Engineer: An arginine stands out at this site on transketolase, near the end of a helix, with acidic residues on either side. Our binder is an antibody Fv.

The target sequence is: MECIVRHSVDDKVTVIAAGVTLHEALLAADELARKDIAIRVIDLFTVKPLDVITIITSAKATGGRVVTVEDHHPEGGIGEAVCAAVAMEPDIVVEQLAVVGVPRSGRSSELLNMFGIGASQIIQAVENLLEMD

The starting design is: VH: EVKLVESGGDLVKPGGSLKLSCAASGFTSKIGPMSWVRQTPDKRLEWVATITIYRGKTYYPDSVKGRFTISRDNAKNTLYLQMSSLKSEDTAMYYCAREEFEDNELRGYWGQGTTVTVSS VL: DIELTQSPSSLTVTAGEKVTMSCKSSQSLLRYYTGVIYLTWYQQKPGQPPKLLIYWASNRASGVPDRFTGSGSGRDFTLTISSVQAEDLAVYYCQNTLGIRWTFGAGTKLELK

Predicted structure:
Amino acid sequence: MECIVRHSVDDKVTVIAAGVTLHEALLAADELARKDIAIRVIDLFTVKPLDVITIITSAKATGGRVVTVEDHHPEGGIGEAVCAAVAMEPDIVVEQLAVVGVPRSGRSSELLNMFGIGASQIIQAVENLLEMD
Amino acid sequence: EVKLVESGGDLVKPGGSLKLSCAASGFTSKIGPMSWVRQTPDKRLEWVATITIYRGKTYYPDSVKGRFTISRDNAKNTLYLQMSSLKSEDTAMYYCAREEFEDNELRGYWGQGTTVTVSS
Amino acid sequence: DIELTQSPSSLTVTAGEKVTMSCKSSQSLLRYYTGVIYLTWYQQKPGQPPKLLIYWASNRASGVPDRFTGSGSGRDFTLTISSVQAEDLAVYYCQNTLGIRWTFGAGTKLELK
């Protein structure tokens, strides 16, 4: 099953999100579009097994630029799974956004921003990857 | 801290030319769009130009298209508006403006403006 | 282009009164996937540049007092000041920020009696 929830022919970065971070990734995509920057958003939650082919294809279509964002610890999370999936591919860079420290209750955009996994941090990660060009 | 400073406004005769500058500093993102907005004597706000930084695309309303050119010098972090074939209708306070999405909040930054008067 | 119509053009009120002003868009400013409405309210006091007051139709910018409330749906928007203070004397503009091409309403001027 296909997990790409937002895409265009001119996408510059692939953003991989799940659960509560999907809304933040879509908000980041909307704000970046207002800056004339297109990004692709993949919802990993809707993929039964990890779809390595879709991840690699999307990464290559977006210049090898990938951001992962999750409301979980880095260990055993989305970022590690994606890094493993692309490990044999040259010229793919993955910037991982995950929760570090002790999570608290609540999943509002304000709390997600405080934990460094909100739309603003996704936008900054995208912009940092584009400035590496 | 974020700062936008416009300069170059002057009194110009109809048909004349003028170049405005906007010095920008303190922004965390270097690839966001920058814009010129003018305020006419009747206090109406009118967008007049935008340049996207990443691809350098430029956008204008019909009222100034072909007469105004927005540009940017990335090394100097300075935005320009080259105006030509000026008309009395172009008399306004010209603001340099930028939006930034920071800390999950949309922020709008404006300079103090520079006055252009087109009069015979 | 998206046109914004503000009404009334001016308001004269007594300090402490509730004030409501309208902005109507010729097209929806709603993004379906996020539910974000790209309508901004600006406050401009005499001799100053515009200051961002409300973004996304209803979110107060940092430092904006609670008496300012933005509301509305995809085409019809309202700015309310629950108890007007002398420092609120300004012209209020709505702005379409859905895309790169900005459009502004003509403004509502708030005056004290």

Analyst: That arginine is Arg34. Target residues take no prefix, while H: and L: mark the binder's heavy and light chains, each numbered sequentially. However plausible they look, these structures and binding effects are computed, not measured.

Engineer: What does L:tyrosine 38 to tryptophan do, in CDR-L1?

Analyst: Computed binding goes down sharply. The tyrosine hydrogen-bonds to Glu31 and lies against it and Arg34, whereas the mutant has no reliable pose. The larger ring may crowd that helix.

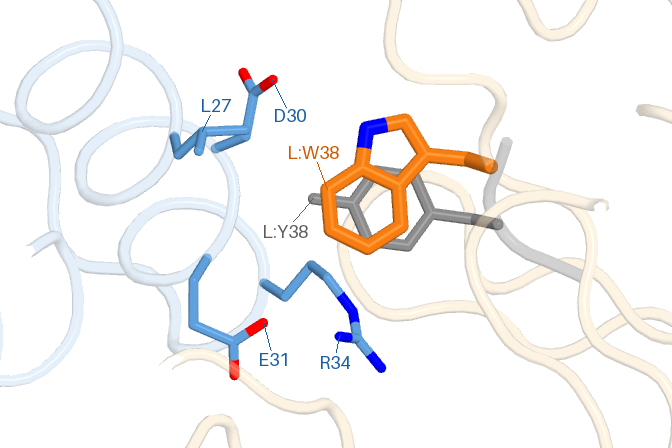
L:tyrosine 38 to tryptophan near Asp30, Glu31 and Arg34, with the old side chain gray, the new one orange and target residues blue. Here and below, any dashes link polar atoms that lie close in one sampled model; the description keeps to bonds found in a majority of the models.

Engineer: And L:arginine 31 to histidine, in the same loop?

Analyst: That also sends computed binding far down. The arginine rests against Asp30, and with histidine the complex cannot be placed with confidence. A shorter, mostly neutral side chain probably suits this acidic patch less well.

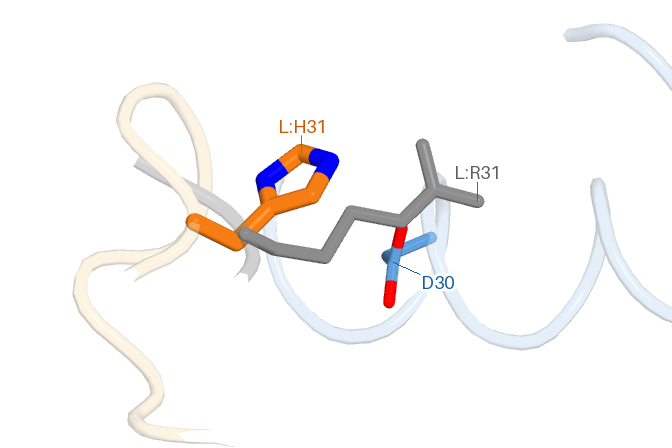
L:arginine 31 to histidine, beside Asp30.

Engineer: What about H:tyrosine 54 to leucine, in CDR-H2?

Analyst: Down goes computed binding, by a large margin. The tyrosine ring leans on Lys12 and Leu130. Leucine keeps some hydrophobic character, yet yields no dependable pose to explain the drop.

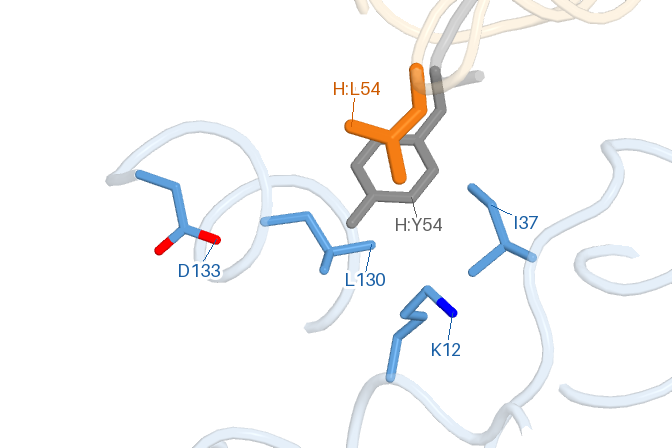
H:tyrosine 54 to leucine, with Lys12, Ile37 and Leu130.

Engineer: And H:tyrosine 54 to tryptophan?

Analyst: Again computed binding goes down steeply, and the pose is uncertain. An aromatic ring alone is evidently not enough beside Lys12 and Leu130; shape or polarity may matter.

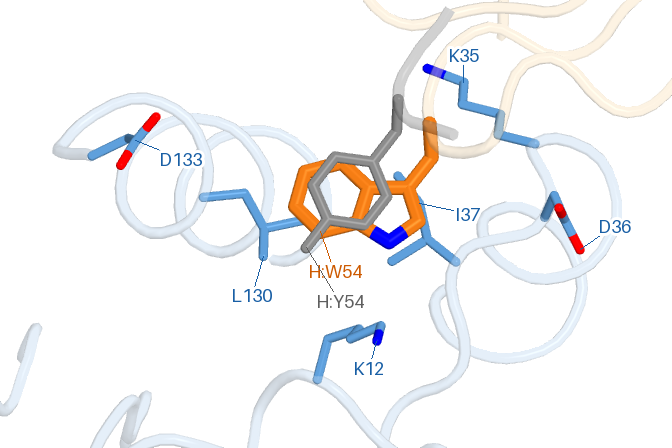
H:tyrosine 54 to tryptophan, with Lys12, Ile37 and Leu130.

Engineer: How does L:tyrosine 38 to asparagine compare?

Analyst: Computed binding holds about level, so the starting design remains the current lead. Asparagine gives up the Glu31 bond and only grazes Arg34. Elsewhere H:Tyr54 gains Ile37, while H:Asn104 loses hydrogen bonds to Glu24 and the backbone of Ala119 and Ser120. The tyrosine's contacts appear dispensable.

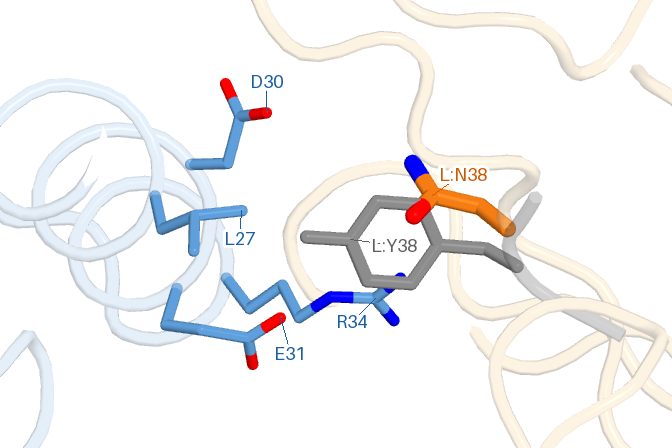
L:tyrosine 38 to asparagine, near Glu31 and Arg34.

Engineer: What happens with H:tyrosine 54 to asparagine?

Analyst: There is little change in computed binding, and the edit is not kept. Asparagine makes no lasting target contact. H:Asp103 gains a hydrogen bond to Asn113 and H:Arg55 is no longer close to the like-charged Lys12, but H:Asn104 loses its bonds to Glu24 and Ala119. Those shifts may offset each other. Since leucine and tryptophan fare so much worse, perhaps this position prefers a polar tip.

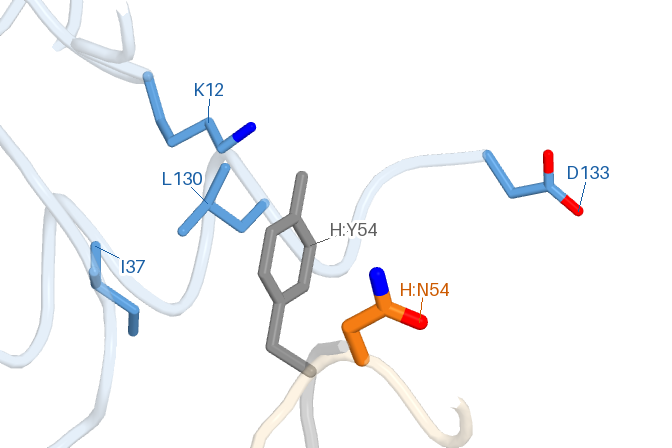
H:tyrosine 54 to asparagine, with Lys12, Ile37 and Leu130.

Engineer: In CDR-H3, what comes of H:glutamate 99 to aspartate?

Analyst: Computed binding goes up, and this mutant becomes the current lead. Both acids form a salt bridge with Arg34, but aspartate is a carbon shorter. H:Tyr54 now meets Ile37 and L:Tyr33 meets Leu26, while H:Asn104 loses hydrogen bonds to Glu24 and the backbone of Ala119 and Ser120. The shorter acid may hold the arginine with less slack and seat the neighboring loops better.

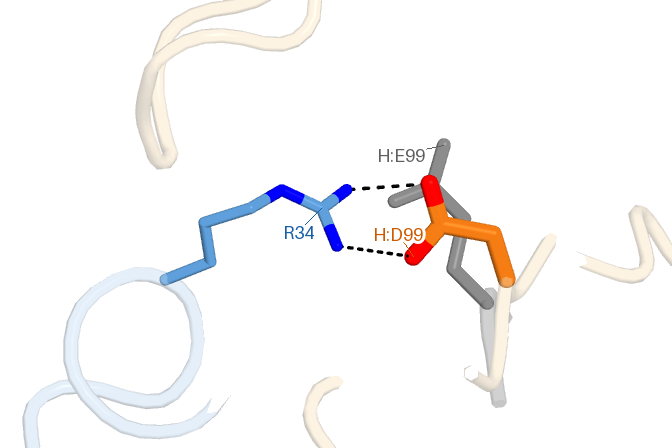
H:glutamate 99 to aspartate, beside Arg34.

Engineer: With that carried forward, how is L:isoleucine 100 to alanine, in CDR-L3?

Analyst: It takes computed binding a long way down. The isoleucine only brushes Arg34 and Asp36, yet alanine leaves no trustworthy pose. Such light contact hardly explains it; the side chain may help support the binder's own loops.

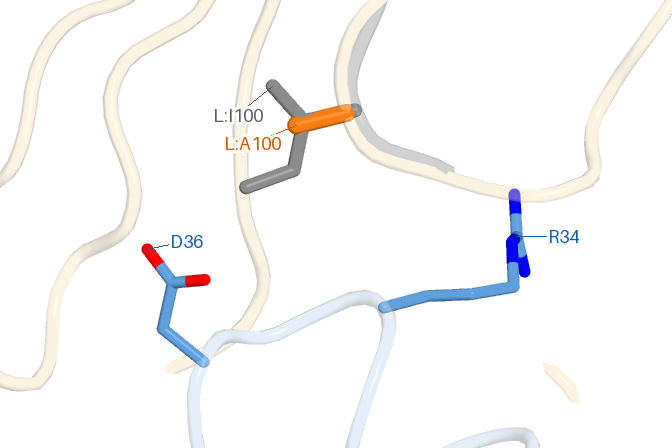
L:isoleucine 100 to alanine, near Arg34 and Asp36.

Engineer: And L:tyrosine 38 to leucine?

Analyst: Computed binding goes down, plainly though not drastically. In the current lead, tyrosine lies against Asp30 and Arg34 and bonds to Glu31. Leucine keeps no stable contact, although L:Arg31 gains a salt bridge with Asp30. Asparagine sheds contacts without this cost, so the trouble may be nonpolar bulk beside charged residues.

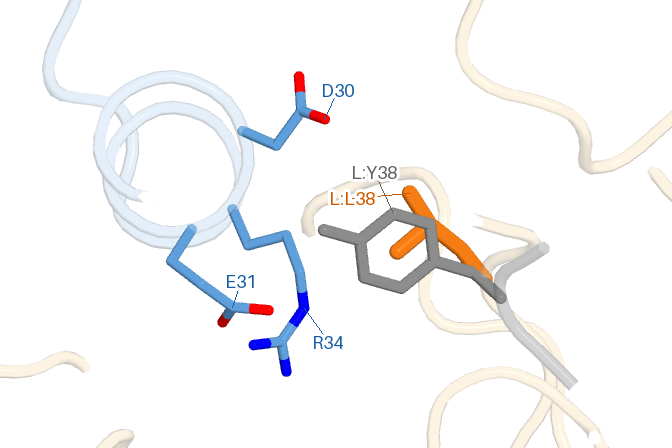
L:tyrosine 38 to leucine, near Asp30, Glu31 and Arg34.

Engineer: What does H:glutamate 102 to proline give, in CDR-H3?

Analyst: The mutant's computed binding goes far down, and its pose is unresolved. The glutamate merely skims Ser120, but its neighbors H:Phe101, H:Asp103 and H:Asn104 all engage the target. Proline restricts the backbone and removes an amide hydrogen, which could distort that stretch.

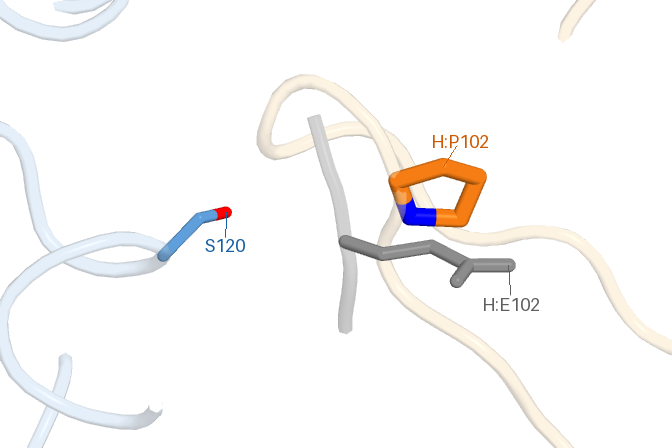
H:glutamate 102 to proline near Ser120, with the mutant overlaid on the earlier design's pose.

Engineer: Next door, H:phenylalanine 101 to tyrosine?

Analyst: For just an added hydroxyl, computed binding goes down heavily. Phenylalanine nestles among Glu31, Ala119, Ser120 and Ile123, while tyrosine gives no credible pose. The hydroxyl may lack room there, or be buried without a partner.

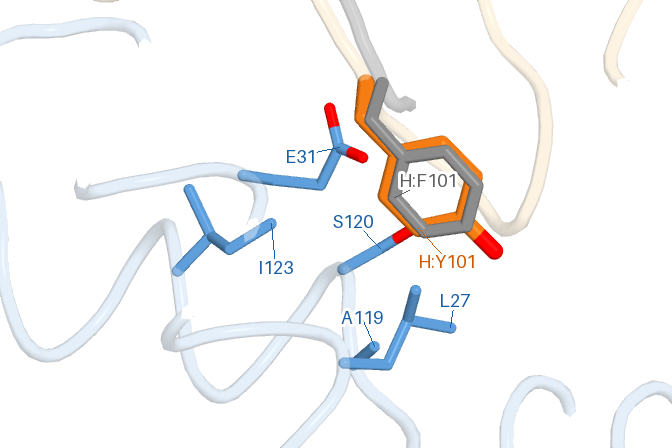
H:phenylalanine 101 to tyrosine, among Glu31, Ala119, Ser120 and Ile123.

Engineer: In CDR-H1, how does H:isoleucine 31 to aspartate fare?

Analyst: Computed binding goes down a great deal. In the current lead the isoleucine sits against Glu127, and the mutant's placement is unreliable. An acid here would probably be repelled by Glu127 and nearby Glu131.

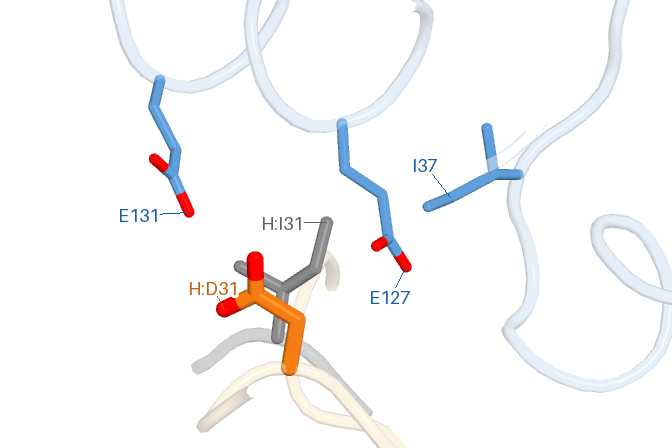
H:isoleucine 31 to aspartate, near Ile37, Glu127 and Glu131.

Engineer: What about L:threonine 34 to arginine, in CDR-L1?

Analyst: Here computed binding goes steeply down, with no convincing pose. Threonine fits against Leu26 and Leu27 and hydrogen-bonds to Asp30. Arginine could in principle pair with that acid, but is probably too long for a spot so close to the helix.

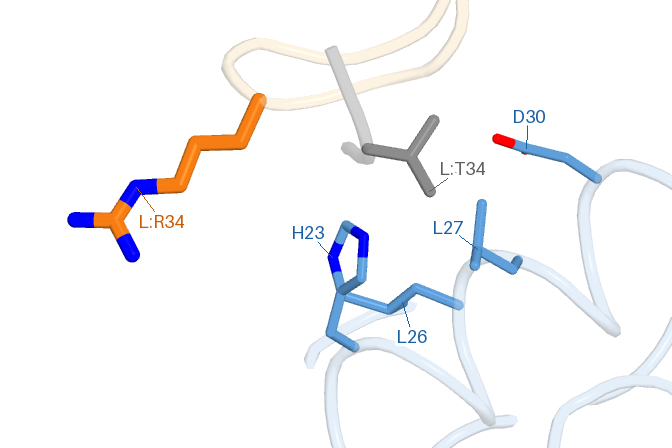
L:threonine 34 to arginine near Leu26, Leu27 and Asp30, with the mutant overlaid on the earlier design's pose.

Engineer: And H:threonine 52 to tyrosine, in CDR-H2?

Analyst: The edit drives computed binding far down. Threonine sits just within reach of Lys35 and Asp36, and with tyrosine the pose becomes doubtful. Light contact need not mean spare room, and the ring may collide with the target.

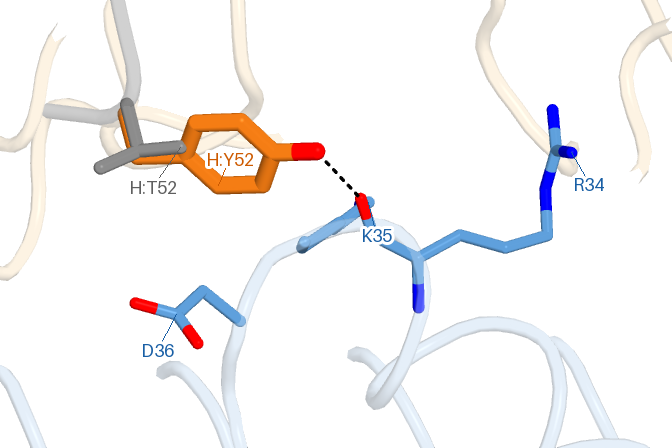
H:threonine 52 to tyrosine, near Arg34, Lys35 and Asp36.

Engineer: What is the effect of L:isoleucine 100 to threonine?

Analyst: Computed binding goes down sharply. Threonine still grazes Arg34 but no longer Asp36. H:Ile31 gains Ile37, while L:Tyr33 loses Leu26 and a hydrogen bond to the Val5 backbone. Taken with alanine, this suggests the position needs isoleucine's hydrophobic bulk, and that branching alone won't do.

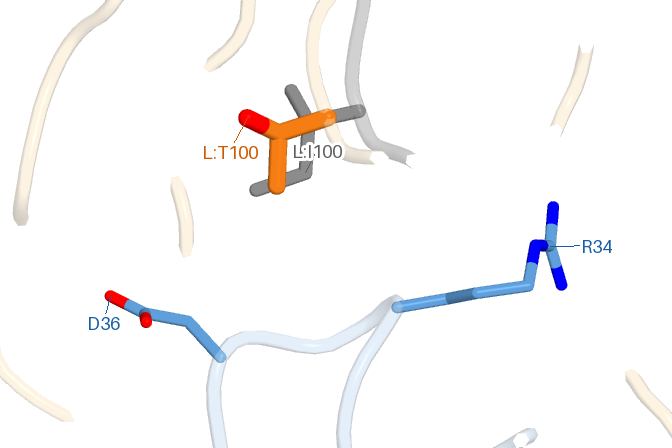
L:isoleucine 100 to threonine, near Arg34 and Asp36.

Engineer: And H:isoleucine 31 to phenylalanine?

Analyst: Up goes computed binding, making this the current lead. Where isoleucine meets only Glu127, the ring spreads across Ile37, Glu127, Leu130 and Glu131. It likely covers a hydrophobic patch without bringing aspartate's charge to the acidic rim. H:Ser29 also gains a hydrogen bond to Lys35, and L:Ile100 settles against Asp36. L:Tyr33 loses Val5 and Leu26 here too, so that loss probably doesn't explain the previous mutant's drop.

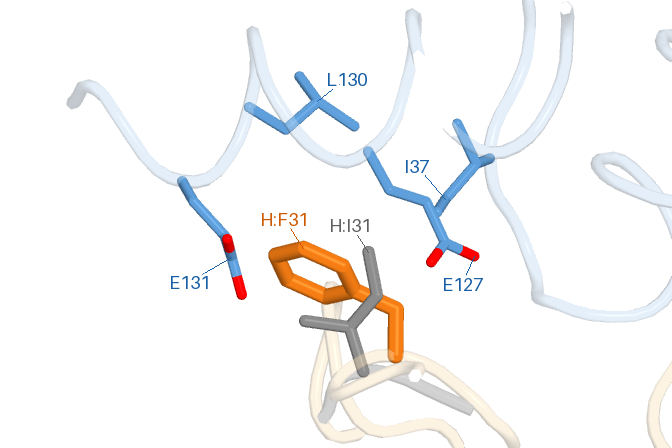
H:isoleucine 31 to phenylalanine, with Ile37, Glu127, Leu130 and Glu131.

Engineer: On that background, what does L:tyrosine 38 to alanine do?

Analyst: Computed binding goes up, and the edit joins the current lead. The tyrosine's bond to Glu31 and contact with Arg34 disappear, and alanine makes no persistent contact of its own. However, L:Arg31 gains a salt bridge with Glu31, H:Lys30 a backbone hydrogen bond to Glu127, and H:Thr52 closer contact with Lys35. Removing the ring may let the arginine reach Glu31. That fits tryptophan and leucine doing poorly and asparagine being neutral, though those edits sit on earlier backgrounds.

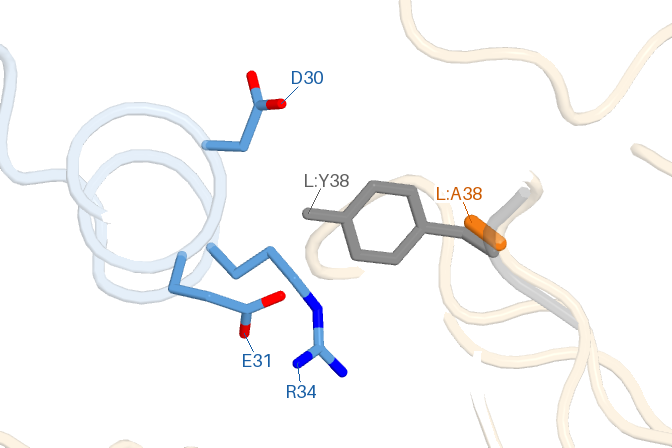
L:tyrosine 38 to alanine, near Asp30, Glu31 and Arg34.

Engineer: Which design is best overall?

Analyst: The one combining H:glutamate 99 to aspartate, H:isoleucine 31 to phenylalanine and L:tyrosine 38 to alanine. Its computed binding is far above the start's, and its interface is predicted with confidence.

Its sequence is: VH: EVKLVESGGDLVKPGGSLKLSCAASGFTSKFGPMSWVRQTPDKRLEWVATITIYRGKTYYPDSVKGRFTISRDNAKNTLYLQMSSLKSEDTAMYYCARDEFEDNELRGYWGQGTTVTVSS VL: DIELTQSPSSLTVTAGEKVTMSCKSSQSLLRYYTGVIALTWYQQKPGQPPKLLIYWASNRASGVPDRFTGSGSGRDFTLTISSVQAEDLAVYYCQNTLGIRWTFGAGTKLELK

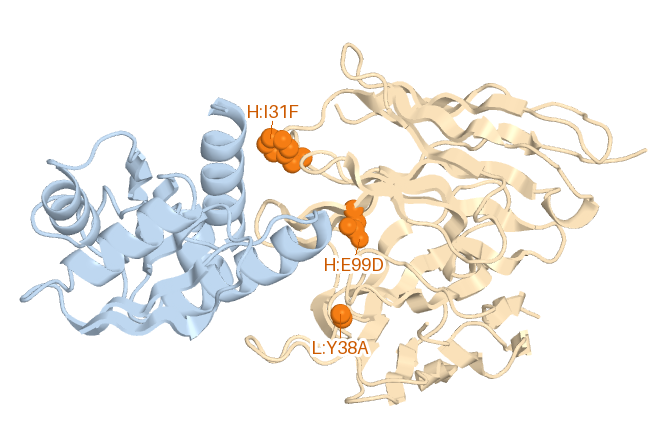
The whole final complex, with the target pale blue, the binder pale orange and side chains that differ from the start as orange spheres.

Engineer: So what does this target want from a binder?

Analyst: The predictions favor matched charges along its central helix: the short acid H:Asp99 for Arg34, and the long, basic L:Arg31 by Asp30 and Glu31. The model also pairs H:Glu100 with Lys35, H:Arg55 with Asp10 and H:Lys30 with Glu131, though no edit probes those directly.

They favor plain aromatic rings on the hydrophobic patches, with H:Phe31 over Ile37 and Leu130, and H:Phe101 against Ala119 and Ile123. L:Ile100 is best left bulky and nonpolar, L:Thr34 and H:Thr52 compact, and L:38 very small. H:54 accepts tyrosine or asparagine.

The predictions argue against an acid at H:31, a hydroxyl on H:Phe101, proline at H:102, histidine at L:31, and leucine or tryptophan at either H:54 or L:38.